# Nanobody variants against a bacteriophage protein from Caballeronia

Target, a bacteriophage protein from Caballeronia: MKPNDPFPTGSYELRLTDADLAHLRIVIPDEVRDRNRVLPLAYWRRRVMQILETRHLVPAQLAVASALLAQIDSAVETETPLAKAS

Starting nanobody, numbered sequentially rather than by an antibody scheme: QVQLVESGGALVQPGGSLRLSCAASGFTSSILVMRWYRQAPGKEREWVAGIISRDGTTSYEDSVKGRFTISRDDARNTVYLQMNSLKPEDTAVYYCAAIVLLRGRRGVAYFYWGQGTQVTVSS

All structures here were modelled, so every binding effect is a prediction, not a measurement.

1. When threonine went into the binder in place of Gly107, predicted affinity rose. This CDR3 glycine had only grazed target Ser66, Leu69 and Ala70, whereas threonine rested against Leu69 and hydrogen-bonded to Asp73. Its methyl and hydroxyl groups probably suited that mixed surface. The pose also moved: binder Arg35 gained a hydrogen bond to the backbone of target Leu52, and framework Tyr37 took over from binder Trp47 against target His56. This candidate became the working design.

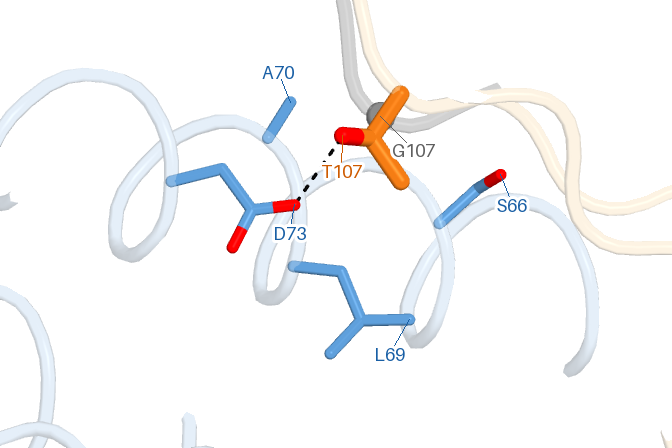
Threonine (orange) in place of Gly107 (gray), with target Ser66, Leu69, Ala70 and Asp73 (blue). The close-ups each come from a single predicted structure, whose polar contacts are dashed; only those that persist from model to model count as bonds in the text.

2. Introduced into the working design, glycine in place of Arg54 was a large setback for predicted binding. The CDR2 arginine had formed a salt bridge with target Glu53, despite lying near the target's similarly charged Arg46. Glycine has no side chain to make that bridge, which may be why the binder could not be placed reliably. The swap was dropped.

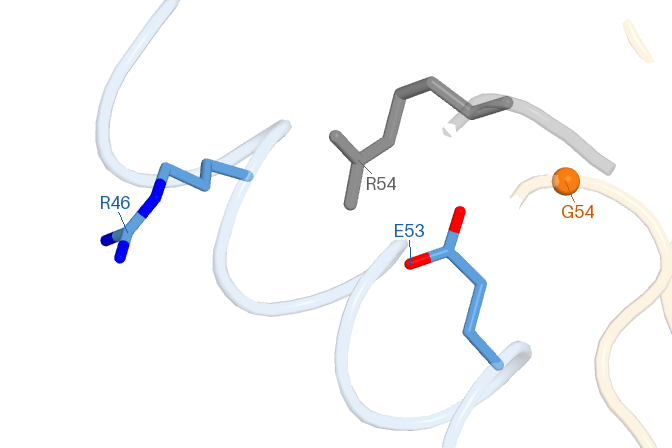
Glycine in place of Arg54, with target Arg46 and Glu53.

3. For asparagine in place of binder Arg54, the prediction was that binding went down. Shorter and uncharged, asparagine only brushed target Glu53, and binder Arg35 lost a hydrogen bond to that residue's backbone. Polarity alone seemed a poor substitute for the salt bridge, and Arg54 stayed.

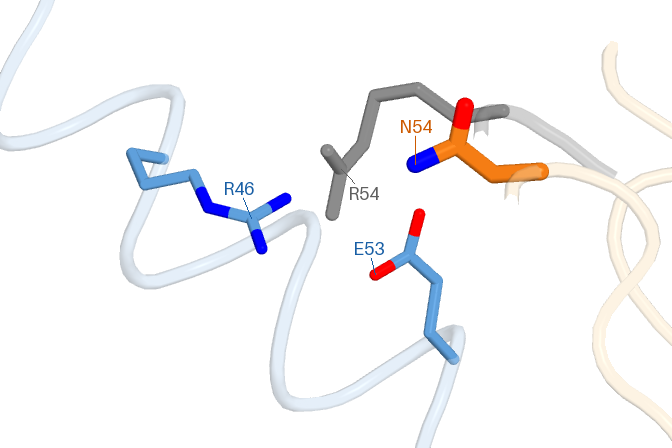
Asparagine in place of Arg54, with target Arg46 and Glu53.

4. Tyrosine in place of Thr107 in the binder weakened modelled binding. The ring lay against target Asp73 but kept neither threonine's hydrogen bond to it nor the contact with target Leu69. Binder Arg35 also lost its bond to the backbone of target Leu52. Tyrosine probably held its hydroxyl too far out for this site, and threonine was retained.

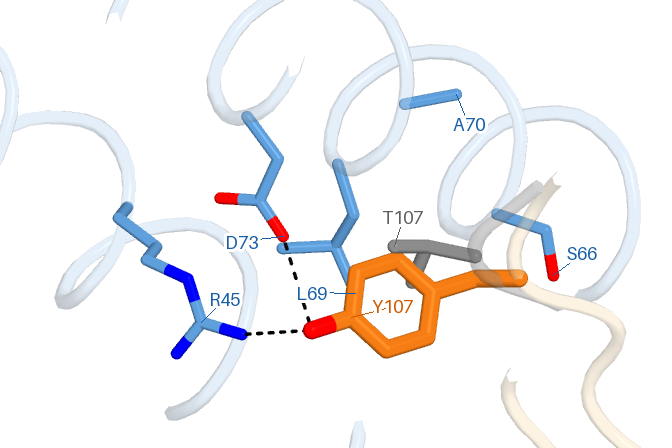
Tyrosine in place of Thr107, with target Arg45, Ser66, Leu69, Ala70 and Asp73.

5. When the binder took glutamate in place of Arg54 and glutamine in place of Arg103, predicted affinity fell. The swaps removed positive charges near target Arg46 and Arg45, respectively, yet no dependable pose emerged. An acid facing target Glu53 was a plausible cause, though its effect could not be separated from that of the CDR3 swap at 103. Neither was kept.

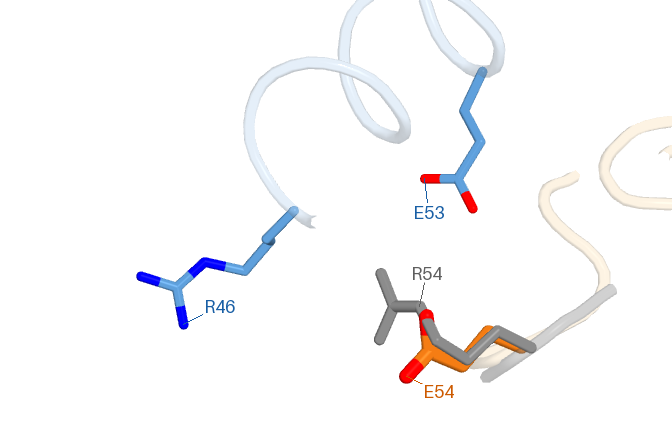
Glutamate in place of Arg54, with target Arg46 and Glu53.

6. Introduced together into the binder, leucine in place of Ile52 and tyrosine in place of Phe111 were roughly neutral for predicted binding. In CDR2, leucine leaned on target Glu53 as isoleucine had. In CDR3, tyrosine kept phenylalanine's contact with target His56 and, in a shifted pose, added packing against target Leu62 and a hydrogen bond to the backbone of target Leu57. The extra contacts brought no clear gain, and the working design stood.

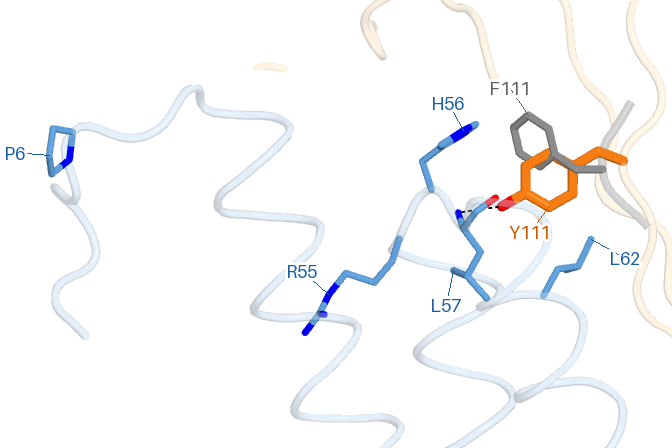
Tyrosine in place of Phe111, with target Pro6, Arg55, His56, Leu57 and Leu62.

7. For glutamate in place of binder Phe111, the prediction was that binding went up. The ring's contact with target His56 disappeared, and glutamate only skimmed target Leu57 and Leu62. The binder resettled, bringing its Ala109 snugly against target Ser66, but the contacts did not clearly explain the gain. This candidate became the working design.

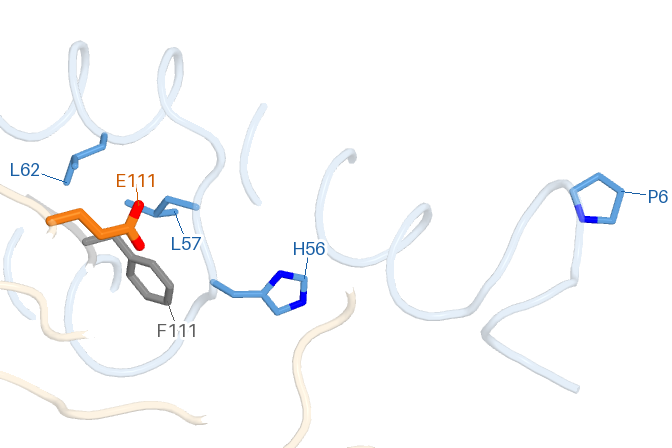
Glutamate in place of Phe111, with target Pro6, His56, Leu57 and Leu62.

8. Aspartate in place of Arg54 in the binder greatly weakened modelled binding. The salt bridge to target Glu53 gave way to one with target Arg45, in an altered pose. Binder Val33 and Trp47 picked up contacts, but binder Leu32 left target Leu52, binder Leu101 left target Met49, and binder Thr107 lost its hydrogen bond to target Asp73. The reversed charge apparently drew the binder out of a better arrangement, and the swap was discarded.

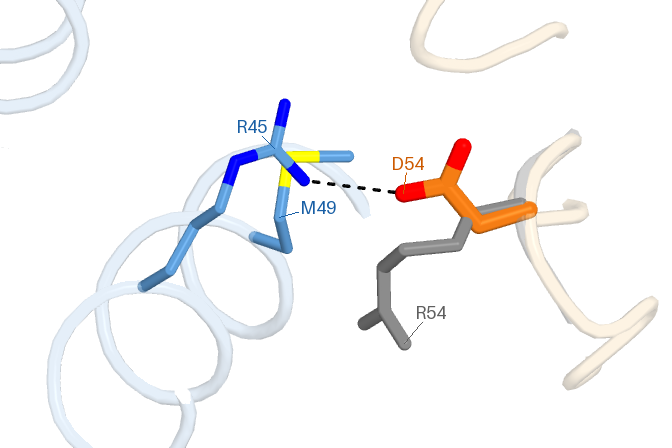
Aspartate in place of Arg54, with the old binder laid onto the new pose beside target Arg45 and Met49.

9. When the binder took phenylalanine in place of Leu32 and alanine in place of Arg105, predicted affinity fell sharply. Leu32 in CDR1 had nestled against target Met49 and Leu52, while Arg105 in CDR3 had no consistent partner. The candidate gave no trustworthy pose. Crowding by the larger ring was one possible reason, but neither swap was tested alone, and both were dropped.

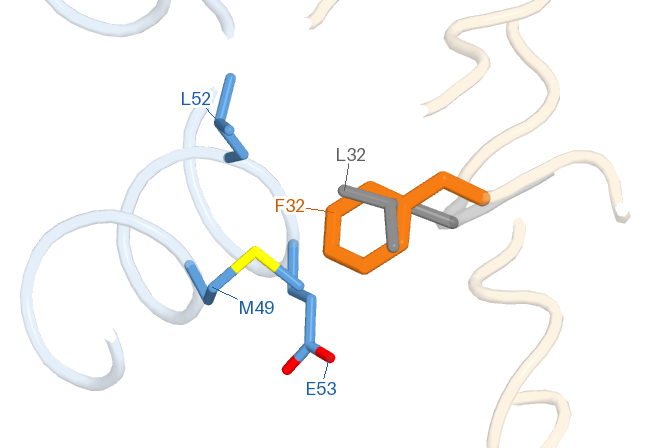
Phenylalanine in place of Leu32, with target Met49, Leu52 and Glu53.

10. Introduced into the working design, tyrosine in place of Arg35 was a major setback for predicted binding. The CDR1 arginine had hydrogen-bonded to the backbone of target Leu52 and Arg55. Tyrosine found no lasting contact, and the pose changed. A rigid ring with a lone hydroxyl probably could not mimic arginine's spread of hydrogen-bond donors, and Arg35 stayed.

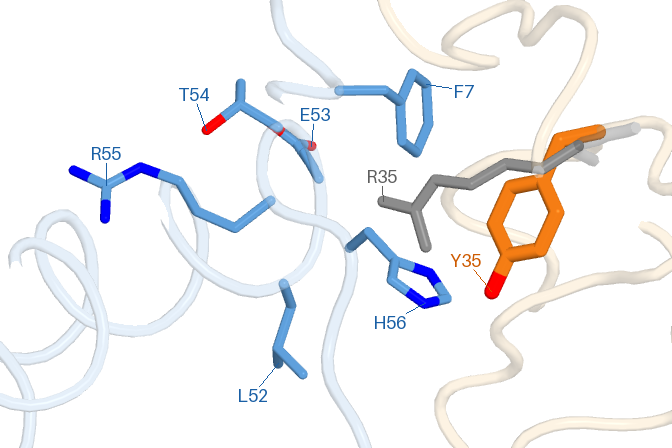
Tyrosine in place of Arg35, with target Phe7 and Leu52 through His56.

11. For serine in place of Val108 and valine in place of Ala109, both in the binder's CDR3, the prediction was that binding went up. Position 108 made only glancing contact with target Ser66 before and after. Val109 preserved alanine's packing against target Leu52 and Ser66, and the hydrogen bond from its own backbone to Ser66, while also reaching target Leu62. Fuller hydrophobic packing was a likely contributor, although the swaps were not separated. Both entered the working design.

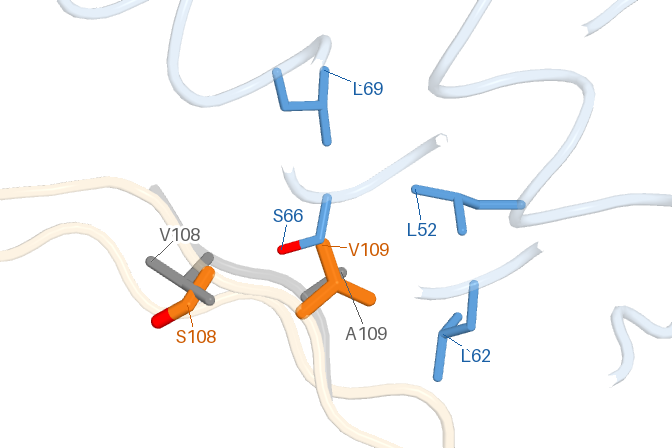
Valine in place of Ala109 and serine in place of Val108, with target Leu52, Leu62, Ser66 and Leu69.

12. Histidine in place of Arg54 in the binder severely weakened modelled binding and left the pose uncertain. Histidine is shorter than arginine and mostly uncharged at neutral pH, so it presumably could not sustain the salt bridge to target Glu53. The working design was unchanged.

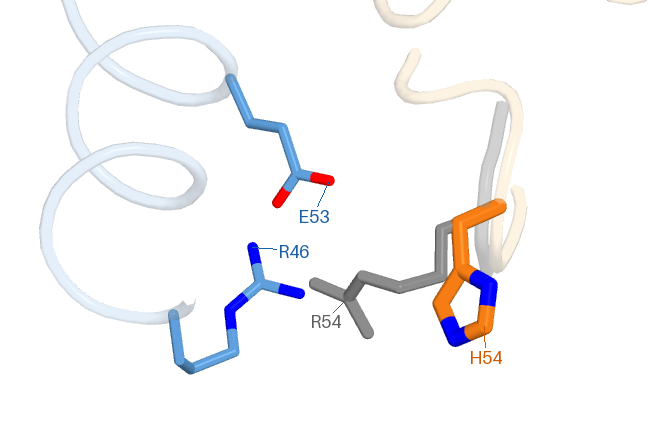
Histidine in place of Arg54, laid onto the earlier design's pose beside target Arg46 and Glu53.

13. When leucine went into the binder in place of Arg35, predicted affinity fell steeply. In the working design, arginine hydrogen-bonded to the backbone of target Leu52, Glu53 and Arg55. Leucine's side chain cannot make such bonds, which likely explained why no reliable pose was found. The swap was not kept.

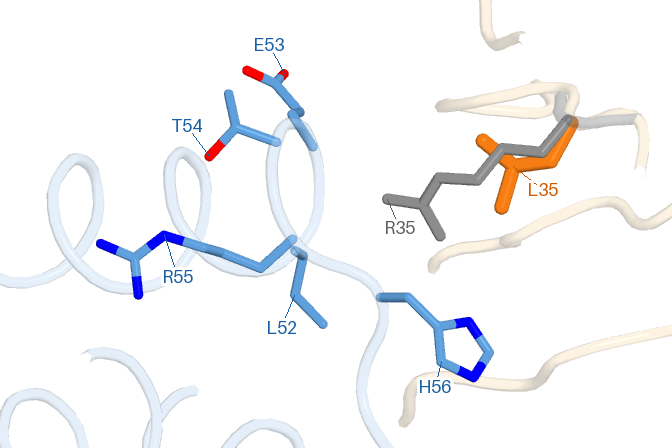
Leucine in place of Arg35, laid onto the earlier design's pose beside target Leu52 through His56.

14. Introduced into the working design, glycine in place of Tyr110 was about neutral for predicted binding. Either residue at this CDR3 position scarcely reached target Leu62, suggesting that the ring contributed little. Elsewhere, binder Val33 met target Glu53 and binder Arg35 and Trp47 met target His56, while binder Leu101 came off target Met49. Tyr110 remained.

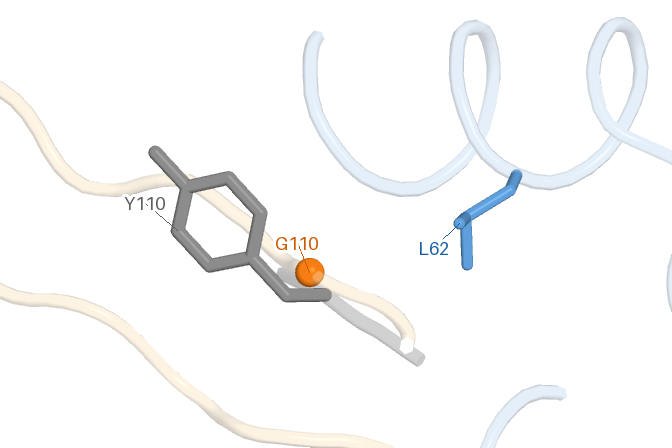
Glycine in place of Tyr110, with target Leu62.

15. For glycine in place of binder Arg103, the prediction was that binding went down. Arginine had formed a salt bridge with target Asp73 while sitting near target Arg45; glycine made no stable contact. Packing was also lost between binder Arg106 and target Ala70, and between binder Thr107 and Asp73. The bridge seemed to outweigh the nearby repulsion, and glycine may also have loosened the loop. Arg103 was retained.

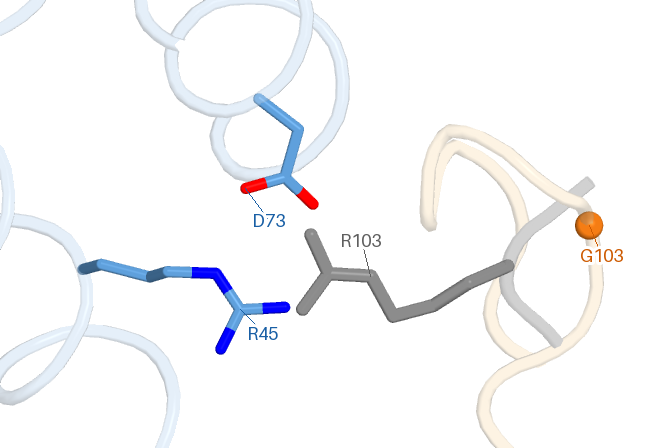
Glycine in place of Arg103, with target Arg45 and Asp73.

16. Tyrosine in place of Arg35, now in a binder carrying Ser108 and Val109, greatly weakened modelled binding. Without arginine's bonds to the backbone of target Leu52, Glu53 and Arg55, the candidate had no convincing placement. The altered CDR3 had evidently not made Arg35 dispensable, and the swap was again dropped.

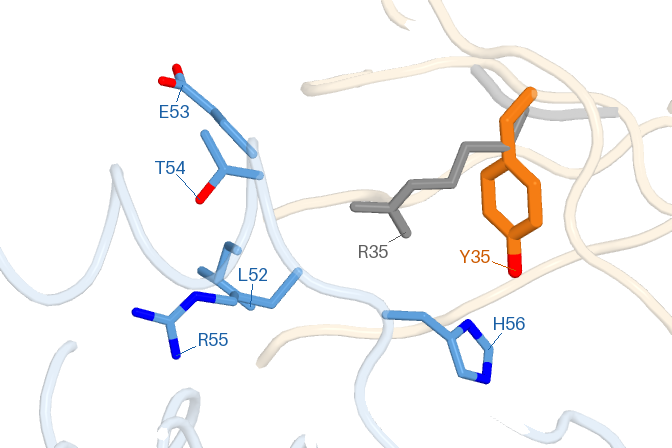
Tyrosine in place of Arg35, laid onto the earlier design's pose beside target Leu52 through His56.

17. When the binder took lysine in place of both Arg35 and Leu101, predicted affinity fell sharply. Lys35 still bonded to the backbone of target Leu52 and Arg55, but not Glu53. In CDR3, Lys101 exchanged leucine's packing against target Met49 for a salt bridge to target Asp73, close to the target's positive Arg45. As the pose moved, binder Val33 met target Glu53, and binder Tyr37 traded its hydrogen bond to target His56 for bonds to the backbone there and at Arg55. Binder Leu32 lost target Leu52, and binder Arg54 lost its bridge to Glu53. The losses apparently dominated, though neither swap could be blamed alone, and neither was kept.

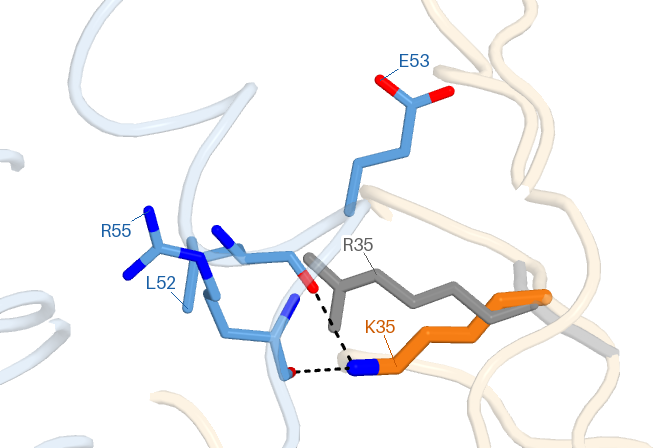
Lysine in place of Arg35, with the old binder laid onto the new pose beside target Leu52, Glu53 and Arg55.

18. Introduced together into the binder's CDR3, tyrosine in place of Arg106 and glutamine in place of Val109 were a large setback for predicted binding. Arg106 had lain against target Ala70, and Val109 against target Leu52, Leu62 and Ser66; the new pose could not be established. A longer, polar glutamine may have fitted that leucine-rich patch poorly, but the tyrosine could also have been responsible. Both were dropped.

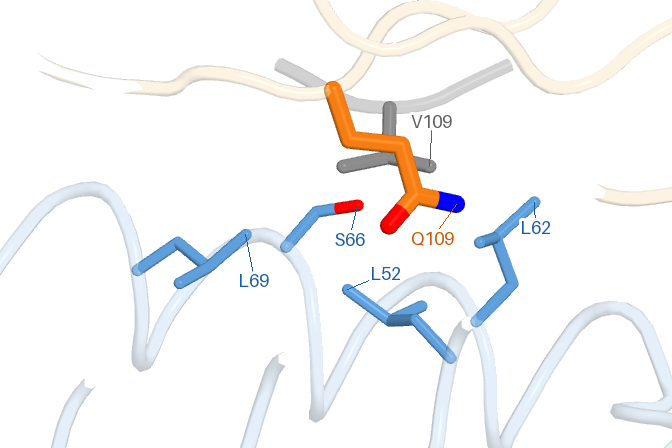
Glutamine in place of Val109, with target Leu52, Leu62, Ser66 and Leu69.

The best design overall was candidate 11, which differed from the start by Thr107, Ser108, Val109 and Glu111. Its predicted binding was far better than the starting nanobody's, and its interface was modelled with moderate confidence.

Final sequence: QVQLVESGGALVQPGGSLRLSCAASGFTSSILVMRWYRQAPGKEREWVAGIISRDGTTSYEDSVKGRFTISRDDARNTVYLQMNSLKPEDTAVYYCAAIVLLRGRRTSVYEYWGQGTQVTVSS

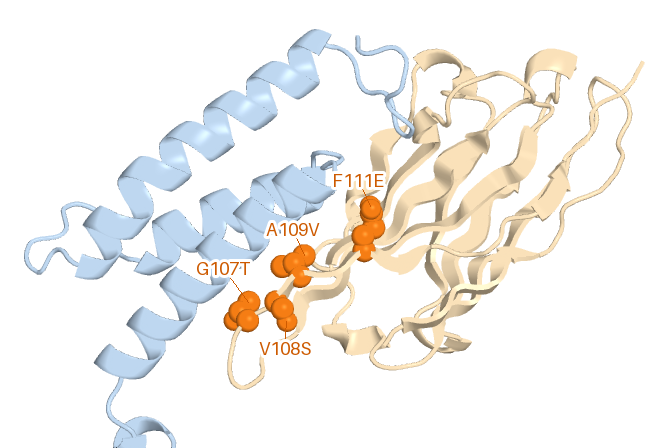
The final complex, with the target in pale blue, the binder in pale orange and the side chains that differ from the start as orange spheres.

Against this target, the predictions favored arginine at binder positions 35, 54 and 103. Arg35 bonded to the backbone of target Leu52, Glu53 and Arg55, while Arg54 and Arg103 formed salt bridges with target Glu53 and Asp73, respectively, despite nearby positive charges. They also favored compact side chains in CDR3: threonine at 107, serving both target Leu69 and Asp73, and valine at 109, introduced alongside Ser108, against target Leu52, Leu62 and Ser66. Binder Leu32 and Leu101 covered target Met49, binder Ile52 and Arg106 lay against target Glu53 and Ala70, and binder Tyr37 met target Phe7 and His56, though none of these binder residues was varied alone.

Aromatic rings appeared unnecessary at binder positions 110 and 111, and glutamate was preferred at 111. The predictions argued against replacing Arg35, removing or reversing the charge at 54, stripping the side chain from 103, and putting a bulky ring at 107. Less certainly, because they came in paired swaps, they also disfavored a ring at 32, a positive charge at 101 and a long polar side chain at 109.